# Editing a minibinder against a Mytilinidiaceae tautomerase/MIF

Target, tautomerase/MIF from Mytilinidiaceae: MANPQSHISARSFEPTPRLLASALATGPAVETAKAIRPAYIPIHIDFRAVEQDYDEFCKQNQKLLQETLGRPAIILHKYTLLLQSGIFRLDSRTVMVGAVVLHKTDDLNSVIEGESGKKDLVWGEVGMVHFIPGNSSITSVGKGSVVCFIVFYGNVP

Starting binder: MTKYEVVLEVAKEVAKYMDDPEEIASIPLPSLSYVLKKKGYKFSDEEEDELLEILDENSDEFIKKI

Predicted complex (target, then binder):
């Protein structure tokens, strides 16, 4: 039988004004952290405002989030990560991630590949929210980078 | 070298970037994969998933060792 989560497809949403503002406010801290941290290792910045505004975004869009997940979920962890050329793979325990763009440069092209096939991932403006299904990978090419606040969702135990 | 020892090695490397060692209990797969590749390991996707599971199951012990 196919995994019920195979119905989840990647979706992207415009930021609320509050989420845009809190995401933009991280800019100086992100620039400092990028100078000393390798890609894919969690960046320590104060993302509490982004987290609060992401949570409010999710509450305002609760029906849509539930339709995207298809079932109850728990939050496994939250990180801020720098992505660059390479592969960002989600393991089978992750049902979905919600990624909020905090910073990006030009010249990064990303493709989501998962059970539903391939889909271009347009990172968009700072504050954009991307829901990406589990059992997926993001392959990125180019000289640029993107920094995201990422919430990882898993199945209820 | 055992998979447990490989995972401990990964945890020590990631901990260098953490404010609190307890944060290694929930590192994302991309972090583990990145460190493994940087250290020259060549594991399949299935093996990487297993290594992440070992980290999750033994994180309390690893936190004490780092």
């Amino acid at each position: 039988m196919a995994n019920p989560q195979s119905h989840i497809s990647a979706r992207s949403f415009e930021p609320t004004p509050r989420l845009l503002a809190s995401a933009l406010a991280t800019g100086p801290a992100v620039e400092t952290a990028k100078a000393i941290r390798p890609a894919y290792i969690p960046i320590h910045i104060d993302f509490r405002a982004v987290e609060q505004d992401y949570d409010e975004f999710c509450k305002q869009n609760q029906k849509l989030l539930q339709e995207t997940l298809g079932r109850p979920a728990i939050i496994l962890h939250k990180y801020t990560l720098l992505l660059q050329s390479g592969i960002f793979r989600l393991d089978s325990r992750t049902v979905m991630v919600g990624a909020v763009v905090l910073h990006k440069t030009d010249d990064l092209n990303s493709v989501i590949e998962g059970e539903s096939g391939k889909k271009d991932l347009v990172w968009g403006e700072v504050g954009m929210v991307h829901f990406i299904p589990g059992n997926s990978s993001i392959t990125s090419v180019g000289k640029g980078s993107v920094v995201c606040f990422i919430v990882f969702y898993g199945n209820v135990p | 070298m055992t998979k447990y020892e490989v995972v401990l090695e990964v945890a020590k490397e990631v901990a260098k970037y953490m404010d609190d060692p307890e944060e290694i209990a929930s590192i994302p797969l991309p972090s583990l994969s990145y460190v493994l590749k940087k250290k020259g390991y060549k594991f399949s996707d299935e093996e990487e998933d297993e290594l992440l599971e070992i980290l999750d199951e033994n994180s309390d012990e690893f936190i004490k060792k780092i």

All structures and binding changes described here came from a model's predictions of each variant's interface, not from measurements.

## 1. I27L + S31A

I27L + S31A was predicted to be tolerated, with essentially no change. Binder loop residue I27 had made a backbone hydrogen bond to target Y79, which leucine only grazed. In helix 3, alanine traded the serine's hydrogen bond to the target Y40 backbone for nonpolar contact with Y40 and I41, perhaps offsetting the losses. The starting binder remained the working design.

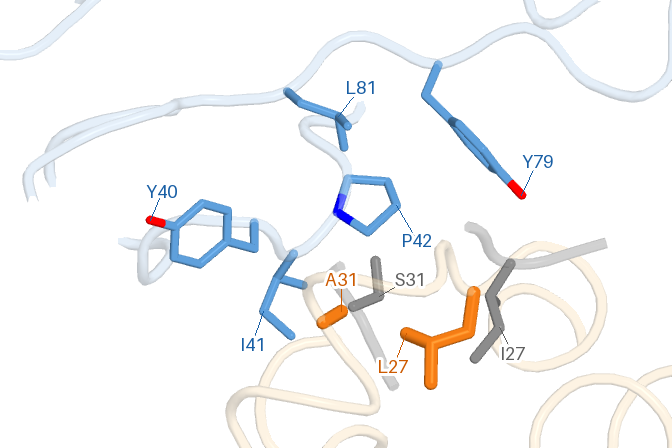
S31A and I27L near target Y40, I41 and Y79, with old side chains gray, new ones orange and target residues blue. The close-ups each come from a single predicted structure, whose polar contacts are dashed; some don't hold up in repeat predictions, and the text doesn't count them.

## 2. E23G + L52E

E23G + L52E was expected to hurt badly, and the binder could not be placed reliably. Glycine removed the helix 2 side chain that hydrogen-bonded to target H44. In helix 4, L52 had rested against target D91, so glutamate there may have brought like charges together. Both edits were dropped.

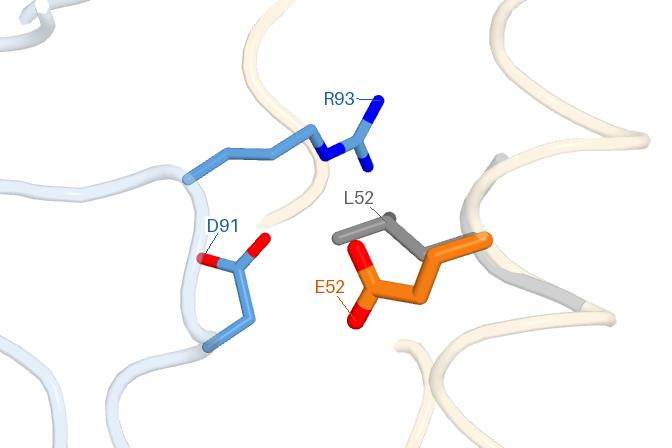
L52E, overlaid on the earlier design's pose, beside target D91 and R93.

## 3. Y34D + D49S

Y34D + D49S gave a far poorer predicted binder with no dependable binding mode, and was discarded. The binder's Y34 ring, in helix 3, had covered target P38 and I41, a nonpolar patch ill suited to aspartate. Serine at binder position 49 removed the charge that had formed a salt bridge with target R89.

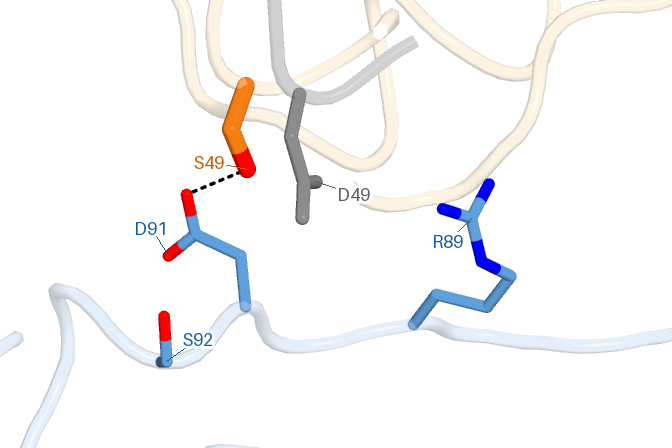
D49S with target R89, D91 and S92.

## 4. Y34D + E48R

Y34D + E48R was predicted to be severely damaging, leaving the complex's arrangement uncertain. Besides removing the binder's ring from target P38 and I41, it turned a helix 4 salt-bridge partner of target R89 into a like charge. The repeated loss cast suspicion on Y34D, though each companion edit could also have been responsible. Neither edit was kept.

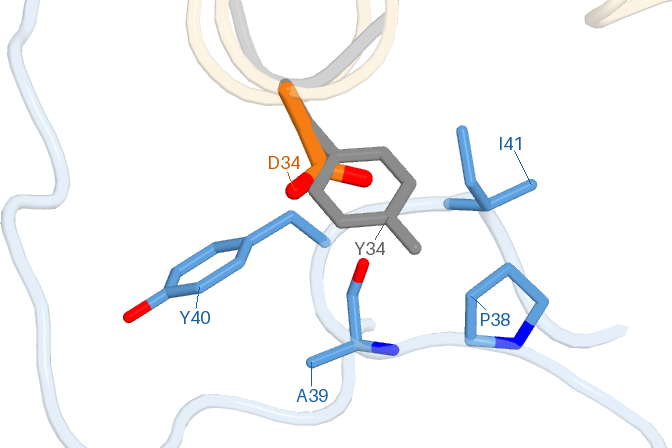
Y34D, superimposed on the earlier design's pose, near target P38 and I41.

## 5. D49E + L52F

D49E + L52F was predicted to be advantageous and became the working design. Both edits lay in helix 4. Glutamate, one carbon longer than aspartate, kept the salt bridge to target R89 while reaching D91 and S92, hydrogen-bonding to the latter's side chain and backbone. Phenylalanine lay against target D91, as leucine had. The added reach was a plausible source of the gain, although the edits were not separated.

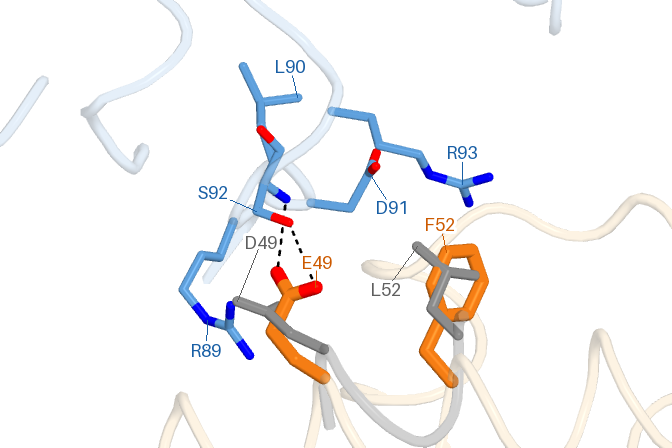
D49E and L52F along target R89, D91 and S92.

## 6. P30S + F52V

P30S + F52V made a poorer predicted binder, so the working design stood. Serine in helix 3 preserved the proline's contact with target F88 and added a hydrogen bond to the R89 backbone. However, the smaller valine left target D91 and only brushed R93, while binder E49 lost its salt bridge to R89. The new hydrogen bond apparently could not compensate.

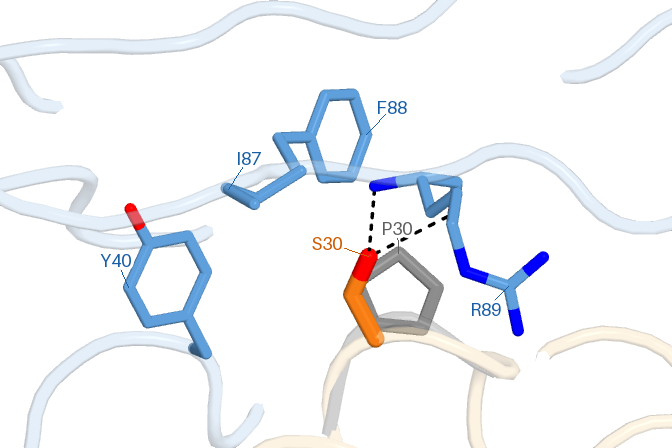
P30S beside target F88 and R89.

## 7. Y17V + D45P

Y17V + D45P was expected to hurt and was set aside. In helix 1, valine retained the backbone hydrogen bond to target R37 and the contact with P38, but lost the tyrosine's packing against R37. Proline still touched target R89 without the aspartate's salt bridge. Lacking a backbone NH, it may also have disturbed helix 4.

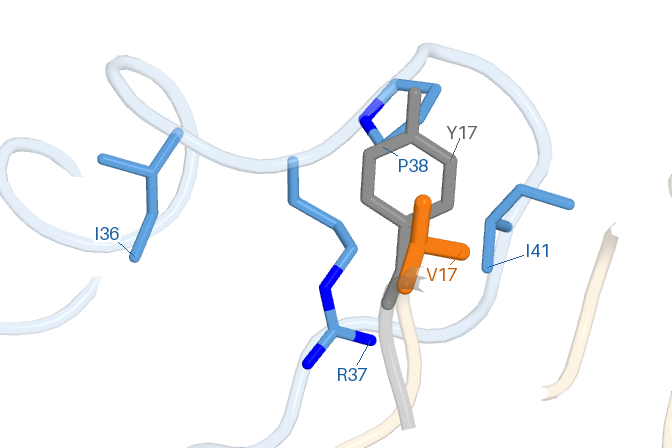
Y17V next to target R37 and P38.

## 8. I27A + K37E

I27A + K37E was predicted to be damaging and was not adopted. The contacts offered little explanation: binder position 27 only skimmed target Y79 before and after, and neither lysine nor glutamate at binder position 37 engaged the target consistently. Binder E23 stopped packing against target H44, but contacts were gained elsewhere.

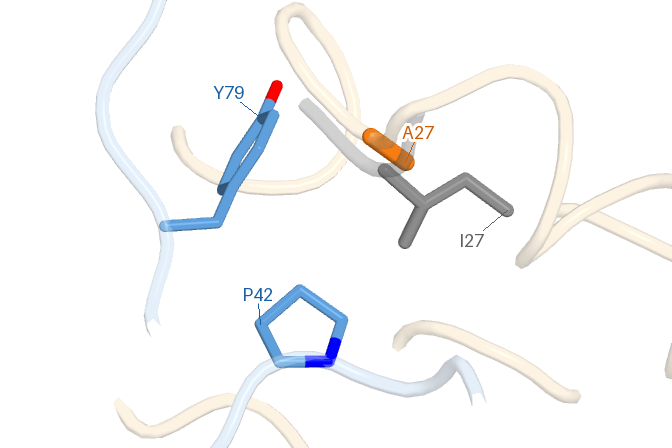
I27A near target P42 and Y79.

## 9. L29Q + E48R

For L29Q + E48R, predicted binding was far poorer, and no trustworthy placement emerged. Glutamine put a polar group in helix 3 where leucine had leaned on target D91. E48R again replaced attraction to target R89 with likely repulsion. Both mutants carrying it had fared badly, consistent with a need for acid there, though it was never tried alone. The working design was unchanged.

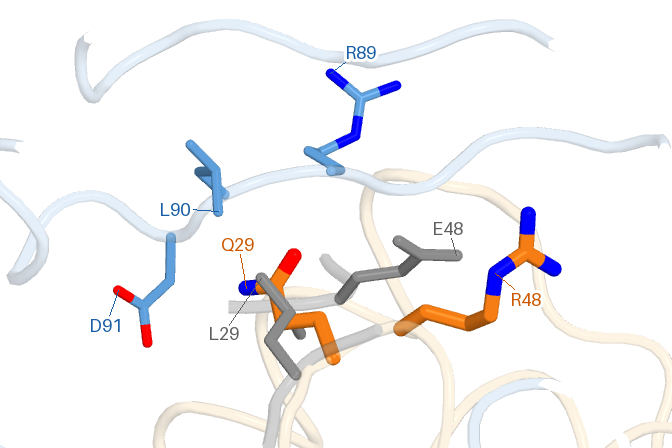
L29Q and E48R by target R89, L90 and D91.

## 10. M18L + L29F

M18L + L29F was expected to help, and both edits entered the working design. Binder L29 had touched only target D91, whereas the broad phenylalanine ring spanned R89, L90 and D91. In the loop after helix 1, leucine gave up the methionine's contact with target P42 and merely grazed R37 and I41.

Elsewhere, binder V14 met target I41, P30 reached target F152, and E23 formed a salt bridge with target R37, while some contacts disappeared, including binder E49's bridge to R89. The ring's wider coverage was a likely contributor, but these adjustments could also have mattered.

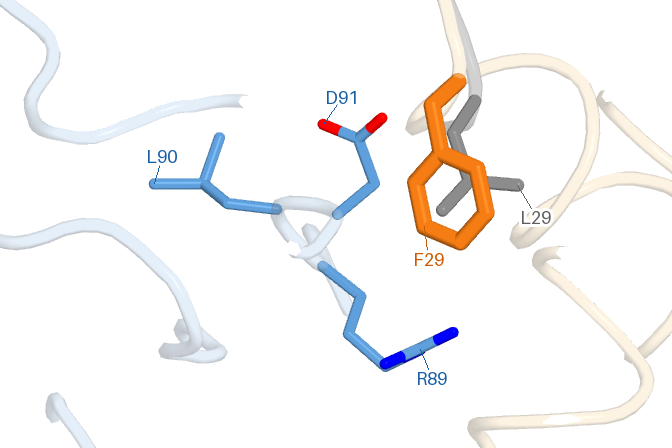
L29F against target R89, L90 and D91.

## 11. E23H + K37R

The E23H + K37R mutant was a poorer predicted binder and went no further. Histidine still lay against target H44 but lost the glutamate's hydrogen bond to it and its salt bridge to target R37. At binder position 37, arginine lost the lysine's contact with target I87 and stayed near the like-charged R89. Either loss could have contributed.

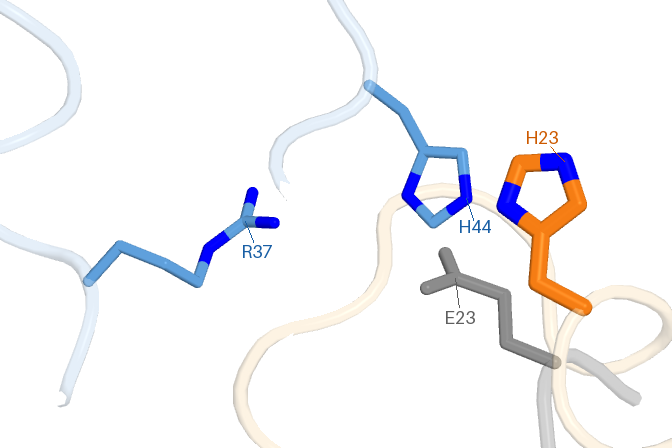
E23H with target R37 and H44.

## 12. Y17M + E49T

Y17M + E49T was predicted to be strongly damaging and was rejected. Methionine kept the backbone hydrogen bond to target R37 and the P38 contact, and added I41, which binder V14 stopped touching. The short threonine lost the glutamate's hydrogen bonds to target S92 and scarcely reached R89 or D91. Together with D49S and D49E, this suggested that binder position 49 benefited from a long acidic side chain.

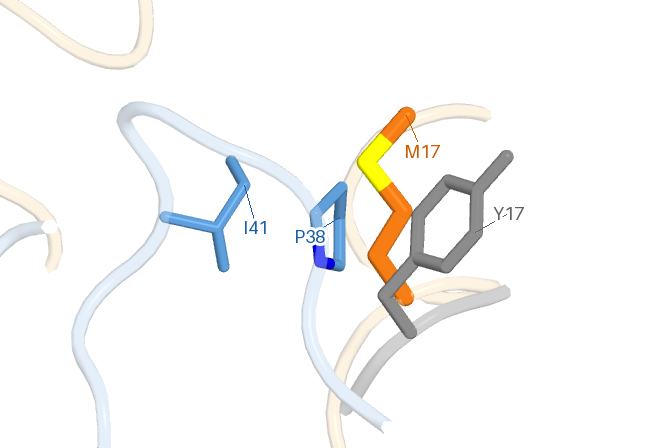
Y17M beside target P38 and I41.

## 13. D19Q + P28M

D19Q + P28M was expected to hurt greatly, with no credible bound structure, and was dropped. Both edits fell in binder loops. Glutamine removed the charge with which D19 had paired with target R37. P28 had nestled against target P42 and Y79, and flexible methionine may have loosened a turn that proline held in shape.

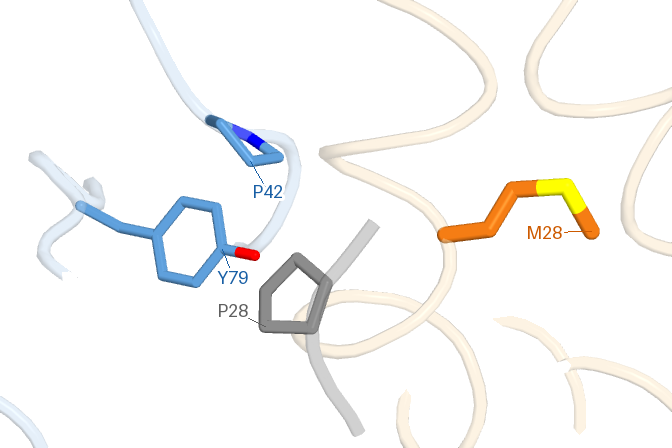
P28M, laid onto the earlier design's pose, near target P42 and Y79.

## 14. S31N + Y34N

A far poorer predicted binder resulted from S31N + Y34N, and its position on the target was unresolved. Both helix 3 residues had engaged target Y40, serine by hydrogen-bonding to its backbone and tyrosine by packing. Asparagine may have crowded the first site and covered too little of the second. Every mutant lacking the binder's Y34 ring had now suffered heavily. Neither edit was retained.

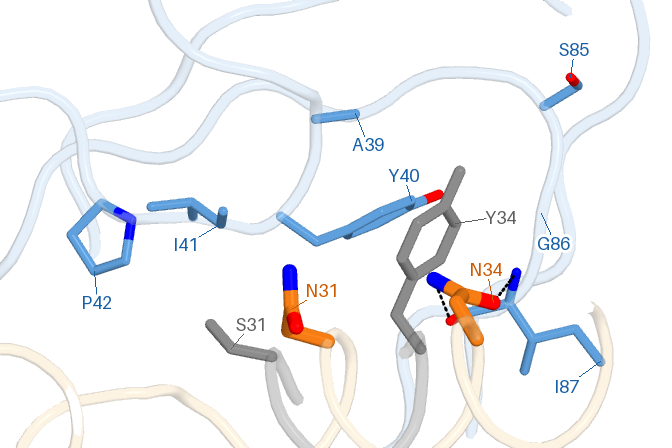
Y34N and S31N around target Y40, I41 and P42.

## 15. K37R + D45K

K37R + D45K yielded a better predicted binder, which became the working design. The binder's new arginine kept the lysine's contact with target I87 and added a hydrogen bond to its backbone, despite the nearby positive charge of target R89. Lysine in helix 4 gave up the aspartate's salt bridge and backbone hydrogen bond to R89 but still lay against it, and binder E48 now packed there too.

The salt bridge from binder position 45 thus appeared dispensable. K37R had also featured in mutant 11, so its effect may have depended on its companion, or E23H may have driven that loss.

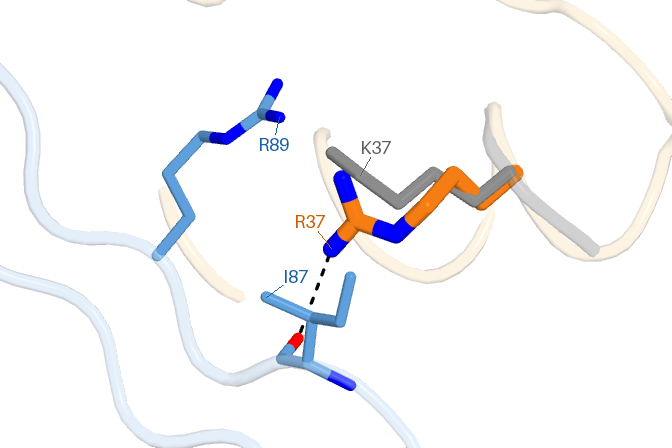
K37R beside target I87 and R89.

## 16. V14I + D56E

V14I + D56E was predicted to be advantageous and was carried into the working design. Each edit added one carbon while preserving the side chain's character. Isoleucine in helix 1 kept the contact with target I41, perhaps filling the space more fully. Binder D56 had by then no lasting target contact, whereas glutamate reached from helix 4 to form a salt bridge with target R93.

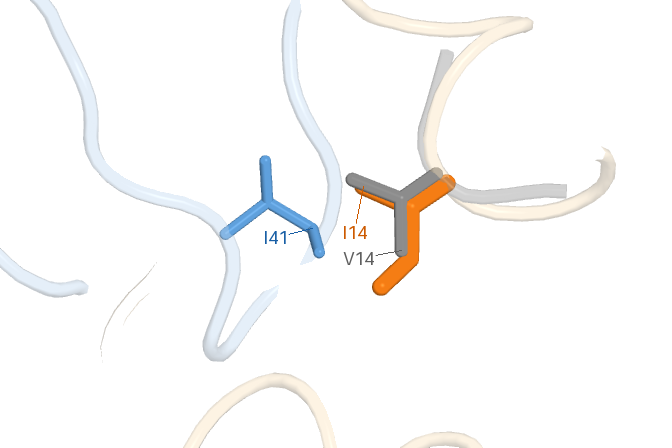
V14I against target I41.

## 17. I14R + P30L

I14R + P30L was expected to hurt severely and was discarded. Arginine still touched target I41 and added a hydrogen bond to the A39 backbone, while leucine kept the proline's contacts with target F88 and F152. Yet the binder shifted: its D19 and E23 lost their salt bridges to target R37, and its S26 lost a backbone hydrogen bond to target Y79. The bulkier side chains may have pushed it out of register.

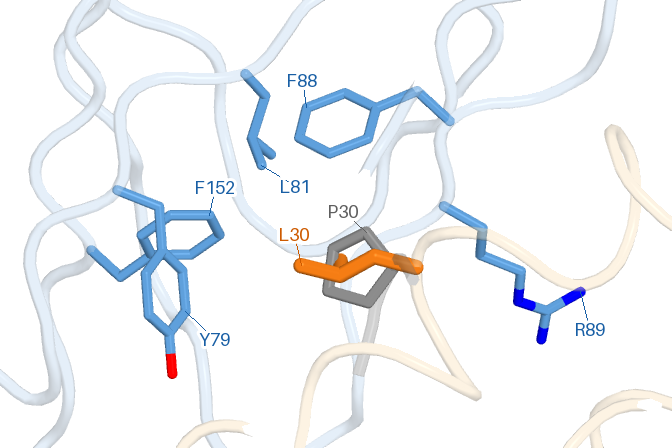
P30L near target F88 and F152.

## 18. P28N + E56F

P28N + E56F produced a much poorer predicted binder and was not kept. Asparagine retained the proline's contact with target Y79 but lost P42. Phenylalanine removed the salt bridge to target R93 and found no stable partner. As with P28M, the damage fitted a preference for compact, rigid proline in this binder loop, though the lost charge pair was another candidate.

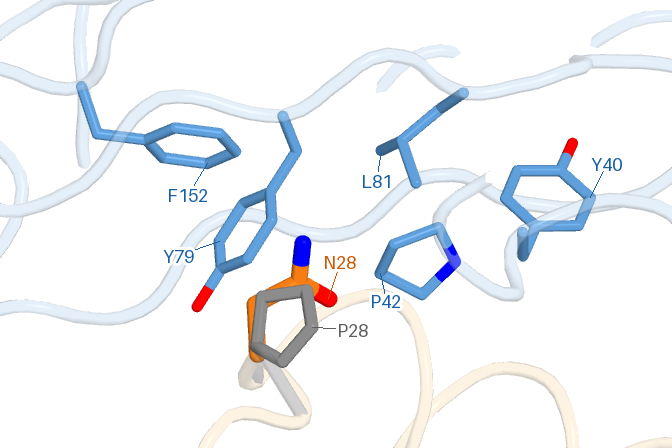
P28N with target P42 and Y79.

## 19. D19W + K45Y

D19W + K45Y was predicted to be highly damaging and was rejected. Tryptophan lay against target H44 but lost the aspartate's hydrogen bond to it and its salt bridge to target R37. Binder K45 had been touching target R89 and hydrogen-bonding to N135. Tyrosine instead contacted target L90 and D91 and hydrogen-bonded to the L90 and S92 backbones, while binder E48 stopped packing on R89. The new contacts seemingly could not replace the old.

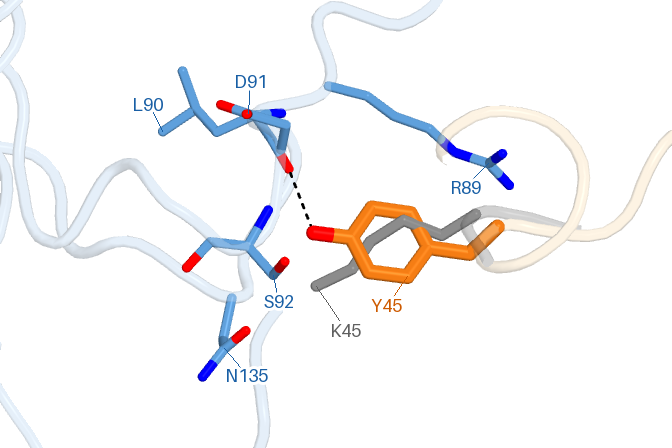
K45Y among target R89, L90, D91, S92 and N135.

## What this target wants from a binder

The best design was mutant 16, a far better predicted binder than the start, with a confidently modelled interface. It carried V14I + M18L + L29F + K37R + D45K + D49E + L52F + D56E.

Final binder: MTKYEVVLEVAKEIAKYLDDPEEIASIPFPSLSYVLRKKGYKFSKEEEEELFEILEENSDEFIKKI

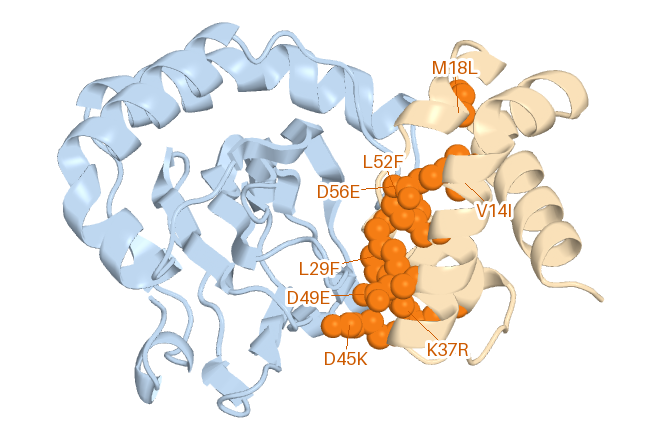
The final complex, with the target pale blue, the binder pale orange and side chains that differ from the start as orange spheres.

Because edits came in pairs, preferences at single positions remained inferences. The predictions favored a nonpolar core: binder I14 on target I41, Y17 on P38, Y34 on Y40, and F29 across R89 to D91. They also favored the binder's prolines, P28 against target P42 and Y79 and P30 against F88 and F152. A small residue suited binder position 31, beside target Y40.

Around this core, the predictions favored acids with enough reach: binder D19 and E23 for target R37 and H44, E48 for R89, E49 for S92, and E56 for R93. Binder R37 and K45 were accommodated near target R89, hydrogen-bonding to the I87 backbone and N135 respectively.

The changes to avoid, by these predictions, were replacing either proline, putting polar residues at binder positions 29 or 34, shortening position 49, and removing or reversing the charges facing target R37, R89 and R93, with position 45 the exception.